Mutating a nanobody against flagellar assembly factor FliW

The surface covered by the binder was a patch of strands and surrounding loops on flagellar assembly factor FliW from Actinomycetes. The strands presented leucine, phenylalanine, valine and arginine, and the loops added a mixture of polar and nonpolar residues. All structures and outcomes here came from computation, and no affinity was measured.

Target sequence: MSAATPETADVPVTEPAAVLTFLDPPPGLGHLDRFALTPIDGAGQLFTLRSVDSPETRLFLLDPEPFFPDYHPHLAAETLSRLGLDTAEQQPATVLVVVHPATEDHPHTANLLAPVVINPATAMAVQTLLEGDDWPLRAPLNAA

Starting binder, a 112-residue nanobody: EVQLVESGGGLVQAGGSLRLSCVASGITLNRFGQAWYRQPPGNERDWVATIIEDYTDYADSVKGRFTVSRDNAKNTLYLQMNSLEPEDTATYYCWDVFYEIWGQGTLVTVSS

Predicted complex (target, then binder):
Amino acid sequence: MSAATPETADVPVTEPAAVLTFLDPPPGLGHLDRFALTPIDGAGQLFTLRSVDSPETRLFLLDPEPFFPDYHPHLAAETLSRLGLDTAEQQPATVLVVVHPATEDHPHTANLLAPVVINPATAMAVQTLLEGDDWPLRAPLNAA
Amino acid sequence: EVQLVESGGGLVQAGGSLRLSCVASGITLNRFGQAWYRQPPGNERDWVATIIEDYTDYADSVKGRFTVSRDNAKNTLYLQMNSLEPEDTATYYCWDVFYEIWGQGTLVTVSS
């Protein structure tokens, strides 16, 4: 009787993965600029971001709105221009933030200072450092 | 050995309740988050619920009837299922987001 569960089950995929092309490799990730963005939940609020060229390199991203409803960062005009989002007739940018899973010493946090900004029409992306109002680099996910 | 083991499935009449458990060994569940999925007979695996700390979210078909929770001291994930309907019949799986591992599944059958 063959009862083995398939060993190589991929992460659950409810929608096709998008492949993002980063204008610059995200900081700390060397020369990697192509990443598959895959929703982990059916609500499309939690994602993995996995390098196409080096699949062991994986980050978590989330939609900040349910966790940080006051998070409305002002994106620099230069950033929007590089992404092709500098005209009034284009779709709004998609903004996701990197999540740092908890360790023994720290809770789960999100990087609100350096969001990942995506042109949804082209799948071009950049991780950009915000200026002006200082958003926290390590915002706890369960802050009241 | 690293594994997730679901339990608590069984046969229940429509309108009834069950609580599923998913016990982790070899890993800790508080590293990040978990999800419940289900696979109806002859169908693909569907997302049911996600939990990360105090954040929870649910598929529309189960909102208000199912509750996900976690007990870190027992290293156990739970799914409380109320007001069960025949379409809830499925094998239920837990999934750990950080370690990317599946449990073996527990069968829930809801009779009319």

Residues are numbered sequentially along each chain, not by an antibody scheme. A script chose the mutations, and each trial was built on and compared with the working design, the best one up to that point.

Trial 1 combined E53D in CDR2 with F98Y in CDR3, and the pair was predicted to be advantageous. The shorter D53 kept the hydrogen bond to target H108 but no longer packed against it. Y98, like the phenylalanine, lay against target F60 and P101 and made a backbone hydrogen bond to target R58. These contacts did not explain the gain, and neither mutation could be credited alone. Both entered the working design.

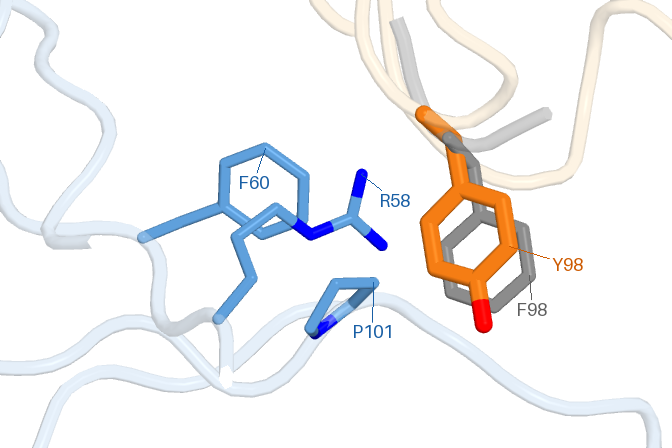
F98Y beside target R58, F60 and P101, with the old side chain in gray, the new one in orange and target residues in blue. These views use one predicted model apiece and draw its polar contacts as dashes; the text goes by what most predictions agree on, which may be fewer bonds.

Trial 2, R31Y in CDR1, was predicted to be severely damaging. The arginine had hydrogen-bonded to the backbone of target A102, whereas the tyrosine only grazed target P101, A102 and H108. A rigid ring was probably less able than a long, flexible side chain to reach the backbone of this loop. R31 stayed.

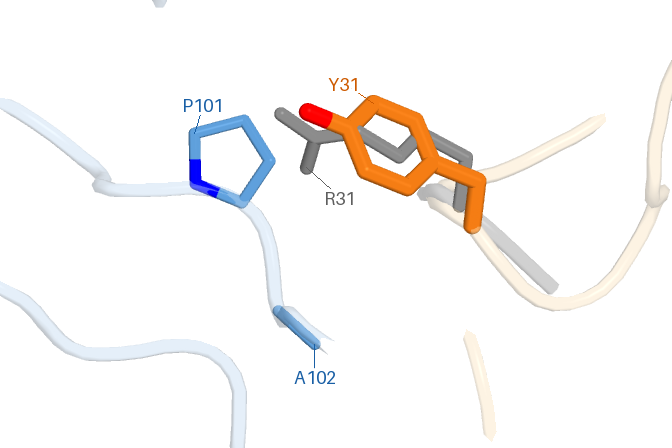
R31Y near target P101 and A102.

In trial 3, F32T in CDR1 and T50N in CDR2 were together predicted to be highly damaging. The variant could not be placed on the target with confidence, so its contacts were unknown. Binder F32 had nestled among target L46, F60, V99, P101 and H108, while binder T50 had only brushed target D41. Removing a large ring from a mostly hydrophobic site was the likelier cause, although the mutations were not separated. Neither was kept.

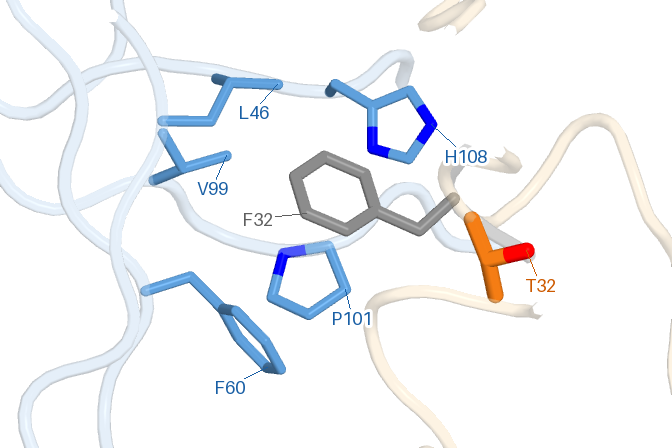
F32T with target L46, F60, V99, P101 and H108.

Trial 4 introduced V97I in CDR3, which was predicted to be tolerated, with little change either way. The valine had packed against target I40, L46 and F60, and the isoleucine retained I40 and F60 but lost L46. This hydrophobic spot seemed to accept an extra carbon without rewarding it, and the working design kept V97.

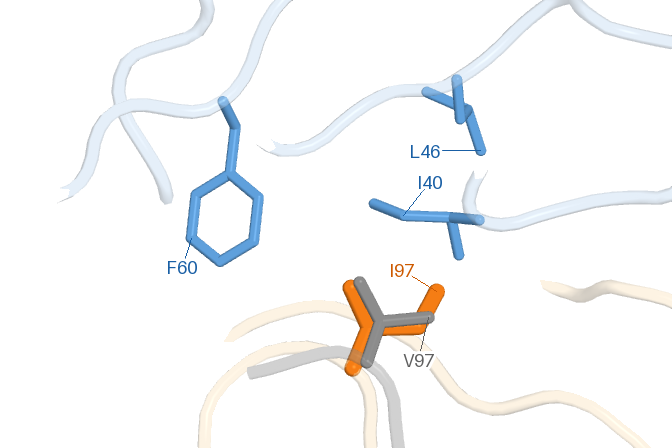
V97I with target I40, L46 and F60.

For trial 5, E100Q in CDR3, the prediction was strongly damaging. The glutamate had formed salt bridges with target R50 and R58, and the glutamine variant had no reliable pose. Since glutamine is nearly the same size but neutral, the negative charge was probably what mattered beside these arginines. The mutation was discarded.

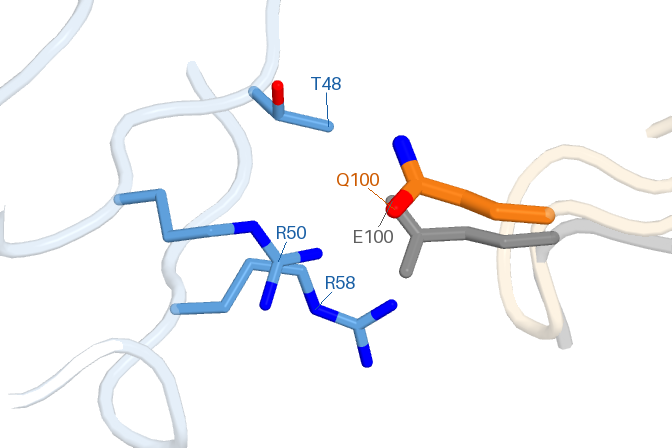
E100Q near target T48, R50 and R58, with the variant laid onto the earlier design's pose.

Trial 6 enlarged a CDR3 ring with Y98W and was predicted to be damaging. Tryptophan preserved both the backbone hydrogen bond to target R58 and the packing against target F60 and P101, so the contacts left the decline unexplained. The double ring may simply have fitted less well. Y98 remained.

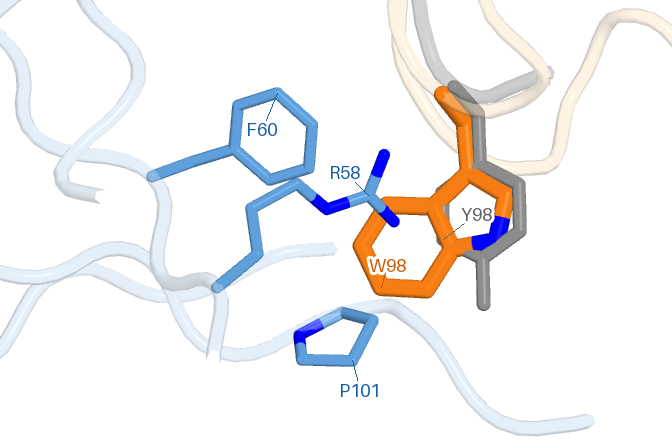
Y98W beside target R58, F60 and P101.

Trial 7 paired I52V in CDR2 with Y98I in CDR3, a combination predicted to be very damaging. Binder I52 had rested on target L46, but the smaller valine lost that contact and only skimmed target L141. I98 kept the tyrosine's partners, though without a flat aromatic face to offer them. New contacts elsewhere, a backbone hydrogen bond between binder R31 and target H108 and packing of binder Y55 on target P66, did not compensate. Either mutation could have been responsible, and both were dropped.

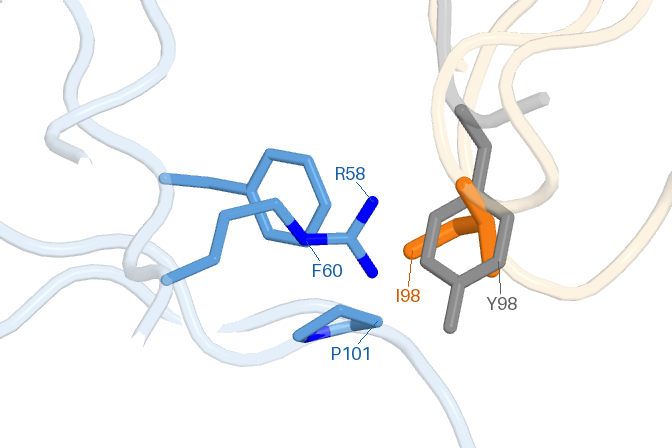
Y98I beside target R58, F60 and P101.

In trial 8, G33A in CDR1 was predicted to be advantageous. The glycine had made no consistent contact with the target. The alanine's methyl group lightly touched target L46, and binder Y55 gained packing against target P66. So small a contact was an incomplete explanation, and alanine may also have helped by restricting the backbone next to binder F32. A33 joined the working design.

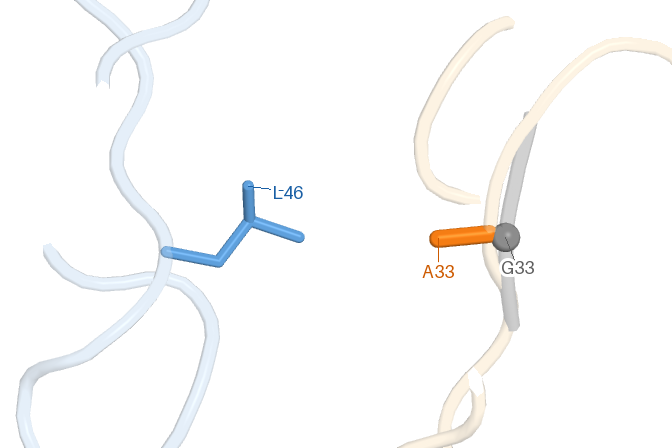
G33A next to target L46.

Trial 9 tested R31H, and the predicted effect was damaging. The histidine still hydrogen-bonded to the backbone of target A102, and it added a backbone-to-backbone bond there, a backbone hydrogen bond to target H108 and packing on target P101. However, the pose shifted: binder F32 and I52 both left target L46, and I52 moved against target F67 and L141. More contacts at the mutated residue did not make a better design, perhaps because a short, largely neutral ring was a poor substitute for arginine. R31 was retained.

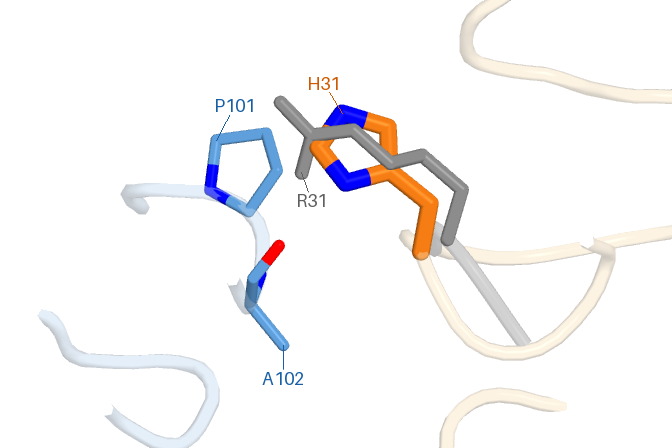
R31H near target P101 and A102.

R31K, in trial 10, was predicted to be tolerated and left the design about level. Lysine reproduced the arginine's hydrogen bond to the backbone of target A102. Set against tyrosine and histidine, this suggested that the position suited a long, flexible, positively charged side chain. With nothing gained, the working design was unchanged.

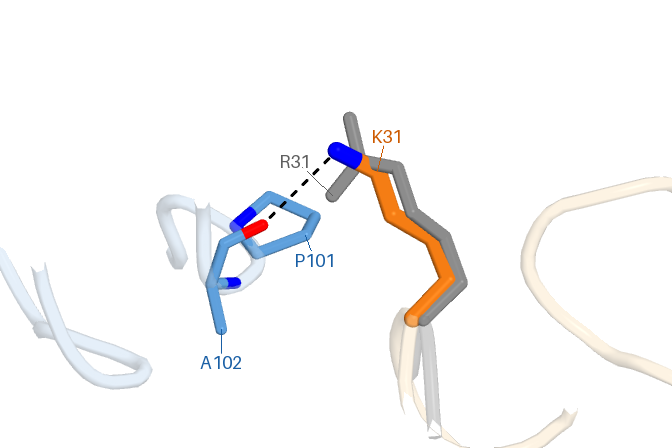
R31K near target P101 and A102.

Trial 11 made the CDR2 mutation I52L, which was predicted to be advantageous. Isoleucine had packed on target L46, and leucine reached target H108 and L141 as well. The pose shifted, giving binder N30 and R31 backbone hydrogen bonds to target H108, and R31 a backbone-to-backbone bond with target A102. In exchange, binder F32 lost its packing on target L46, P101 and H108. Leucine has the same size as isoleucine but branches farther from the backbone, which probably let it span this site better. L52 was carried forward.

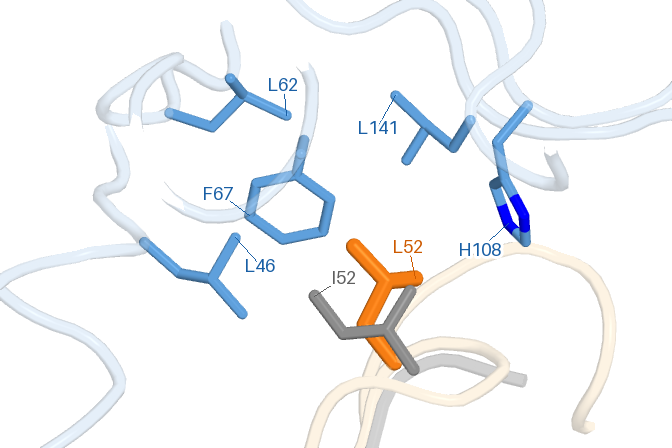
I52L among target L46, L62, F67, H108 and L141.

Trial 12, T50W, was predicted to be damaging. By this stage binder T50 packed against target I40 and D41 and hydrogen-bonded to the I40 backbone. Tryptophan gave up I40, spread across target D41, Q45, L46 and F67, and hydrogen-bonded to Q45. In the shifted pose, binder F32 regained target L46 and P101, but binder L52 lost L46, and the backbone bonds from binder N30 and R31 to target H108 disappeared. The bulky ring appeared to win its contacts at the expense of the neighboring fit, and T50 stayed.

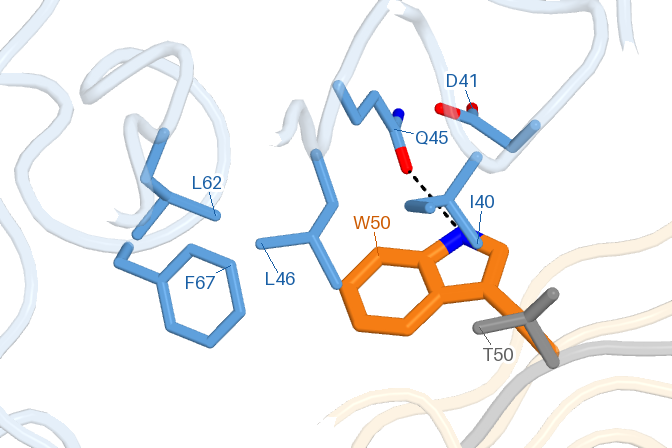
T50W with target I40, D41, Q45, L46, L62 and F67.

Trial 13 shortened a CDR3 side chain with E100D, and this was predicted to be tolerated, with no clear gain or loss. Aspartate held the salt bridge to target R50 but not the one to target R58. Small framework contacts appeared, with binder Y37 hydrogen-bonding to target T14, binder W95 packing on target I40 and binder W102 on target V11. Alongside E100Q, the result implied that charge mattered more than length here. The working design kept E100.

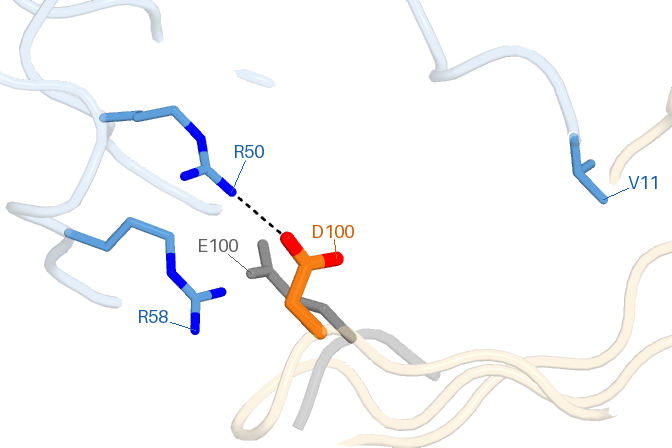
E100D with target V11, R50 and R58.

In trial 14, the CDR2 mutation D57H was predicted to be severely damaging. Binder D57 had sat close to the like-charged target D41, but it also packed against that residue and hydrogen-bonded to the backbone of target G42 and A43. Histidine merely rested on A43. The pose shifted, and binder T50 lost its bond to the target I40 backbone and its packing on D41. The aspartate's hydrogen bonds were apparently worth more than any relief from charge repulsion, so D57 remained.

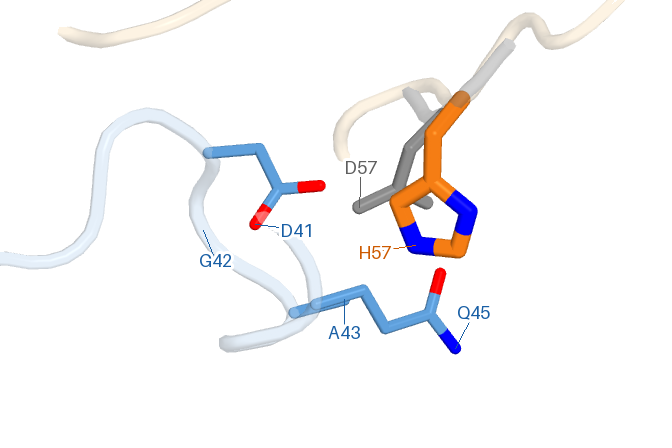
D57H beside target D41, G42, A43 and Q45.

Trial 15 combined T50S and D57I, and the predicted outcome was highly damaging. Serine lost the threonine's hold on target I40 and hardly reached target D41. Isoleucine packed on target A43 and Q45, but its side chain could not replace the aspartate's hydrogen bonds. As the pose moved, binder L52 left target L46, and binder N30 and R31 lost their bonds to target H108. Renewed packing by binder F32 and a bond from binder Y37 to the target I40 backbone did not offset this. The result agreed with D57H, though each mutation's share was unknown, and both were set aside.

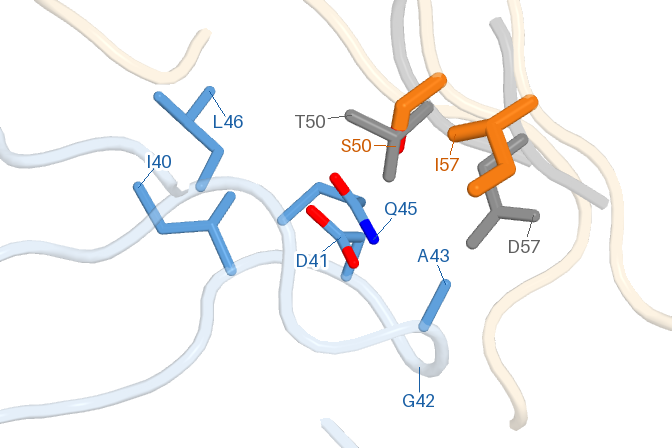
D57I and T50S with target I40, D41, G42, A43, Q45 and L46.

Trial 16, L52H, was predicted to be strongly damaging. Leucine had bridged target L46, H108 and L141, while histidine made no lasting contact with the target. The pose changed, and binder D53 stopped packing on target H108. A polar ring was probably ill suited to this largely hydrophobic site. L52 was retained.

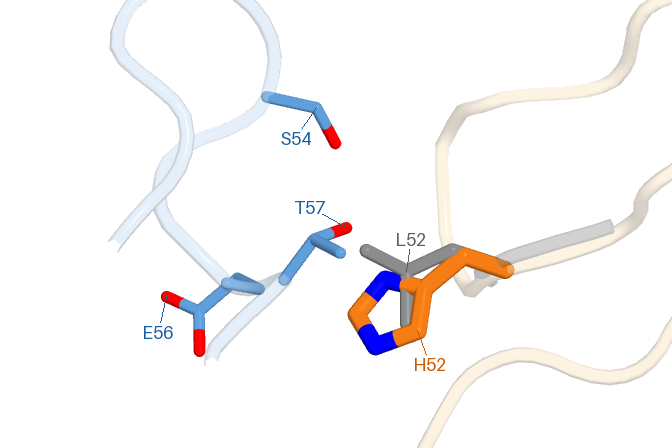
L52H with target S54, E56 and T57, with the old binder laid onto the new pose.

Trial 17 applied R31K to the design now carrying L52, and it was predicted to be tolerated, making little difference. Lysine matched the arginine's packing on target P101, its hydrogen bonds with the target A102 backbone and its backbone bond to target H108. The two basic residues again looked interchangeable, and R31 stayed.

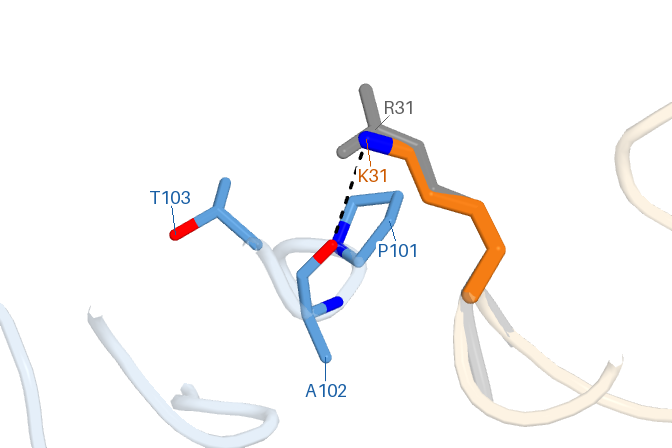
R31K near target P101, A102 and T103.

The best design overall was the one from trial 11, carrying G33A, I52L, E53D and F98Y. It was predicted to be far better than the starting nanobody, and its modelled interface was a confident one.

Final sequence: EVQLVESGGGLVQAGGSLRLSCVASGITLNRFAQAWYRQPPGNERDWVATILDDYTDYADSVKGRFTVSRDNAKNTLYLQMNSLEPEDTATYYCWDVYYEIWGQGTLVTVSS

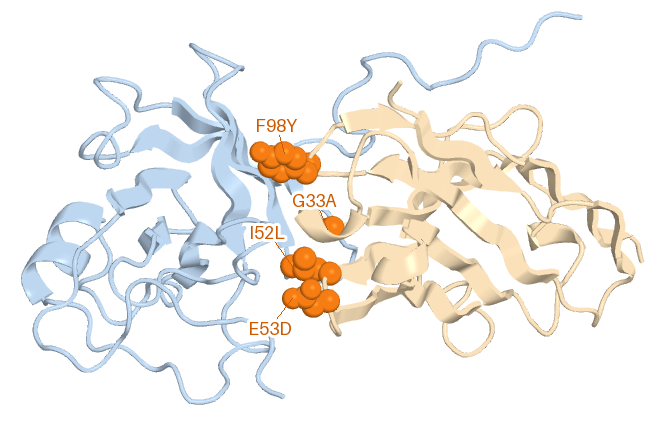
The whole final complex, with the target in pale blue, the binder in pale orange and the side chains that differ from the start as orange spheres.

On the hydrophobic part of FliW, the predictions favored well-fitted nonpolar side chains. Leucine at binder position 52 spanned target L46, H108 and L141, F32 covered target F60 and V99, and valine or isoleucine at 97 met target I40 and F60. Tyrosine at 98 suited target F60 and P101 better than tryptophan did, and alanine was preferred to glycine at 33. Support for F32, and for Y98 and D53 over the starting residues, came only from paired mutations.

Around that patch, the predictions favored an acid at binder position 100 facing target R50 and R58, and arginine or lysine at 31 beside the target A102 backbone. They also favored threonine at 50 and aspartate at 57 to hydrogen-bond with the backbone of the target loop from I40 to A43, even with target D41 nearby. The changes to avoid were neutralizing position 100, placing a ring at 31, putting histidine at 52, adding tryptophan at 50 or 98, and giving up the hydrogen bonds of D57 to remove an apparent charge clash.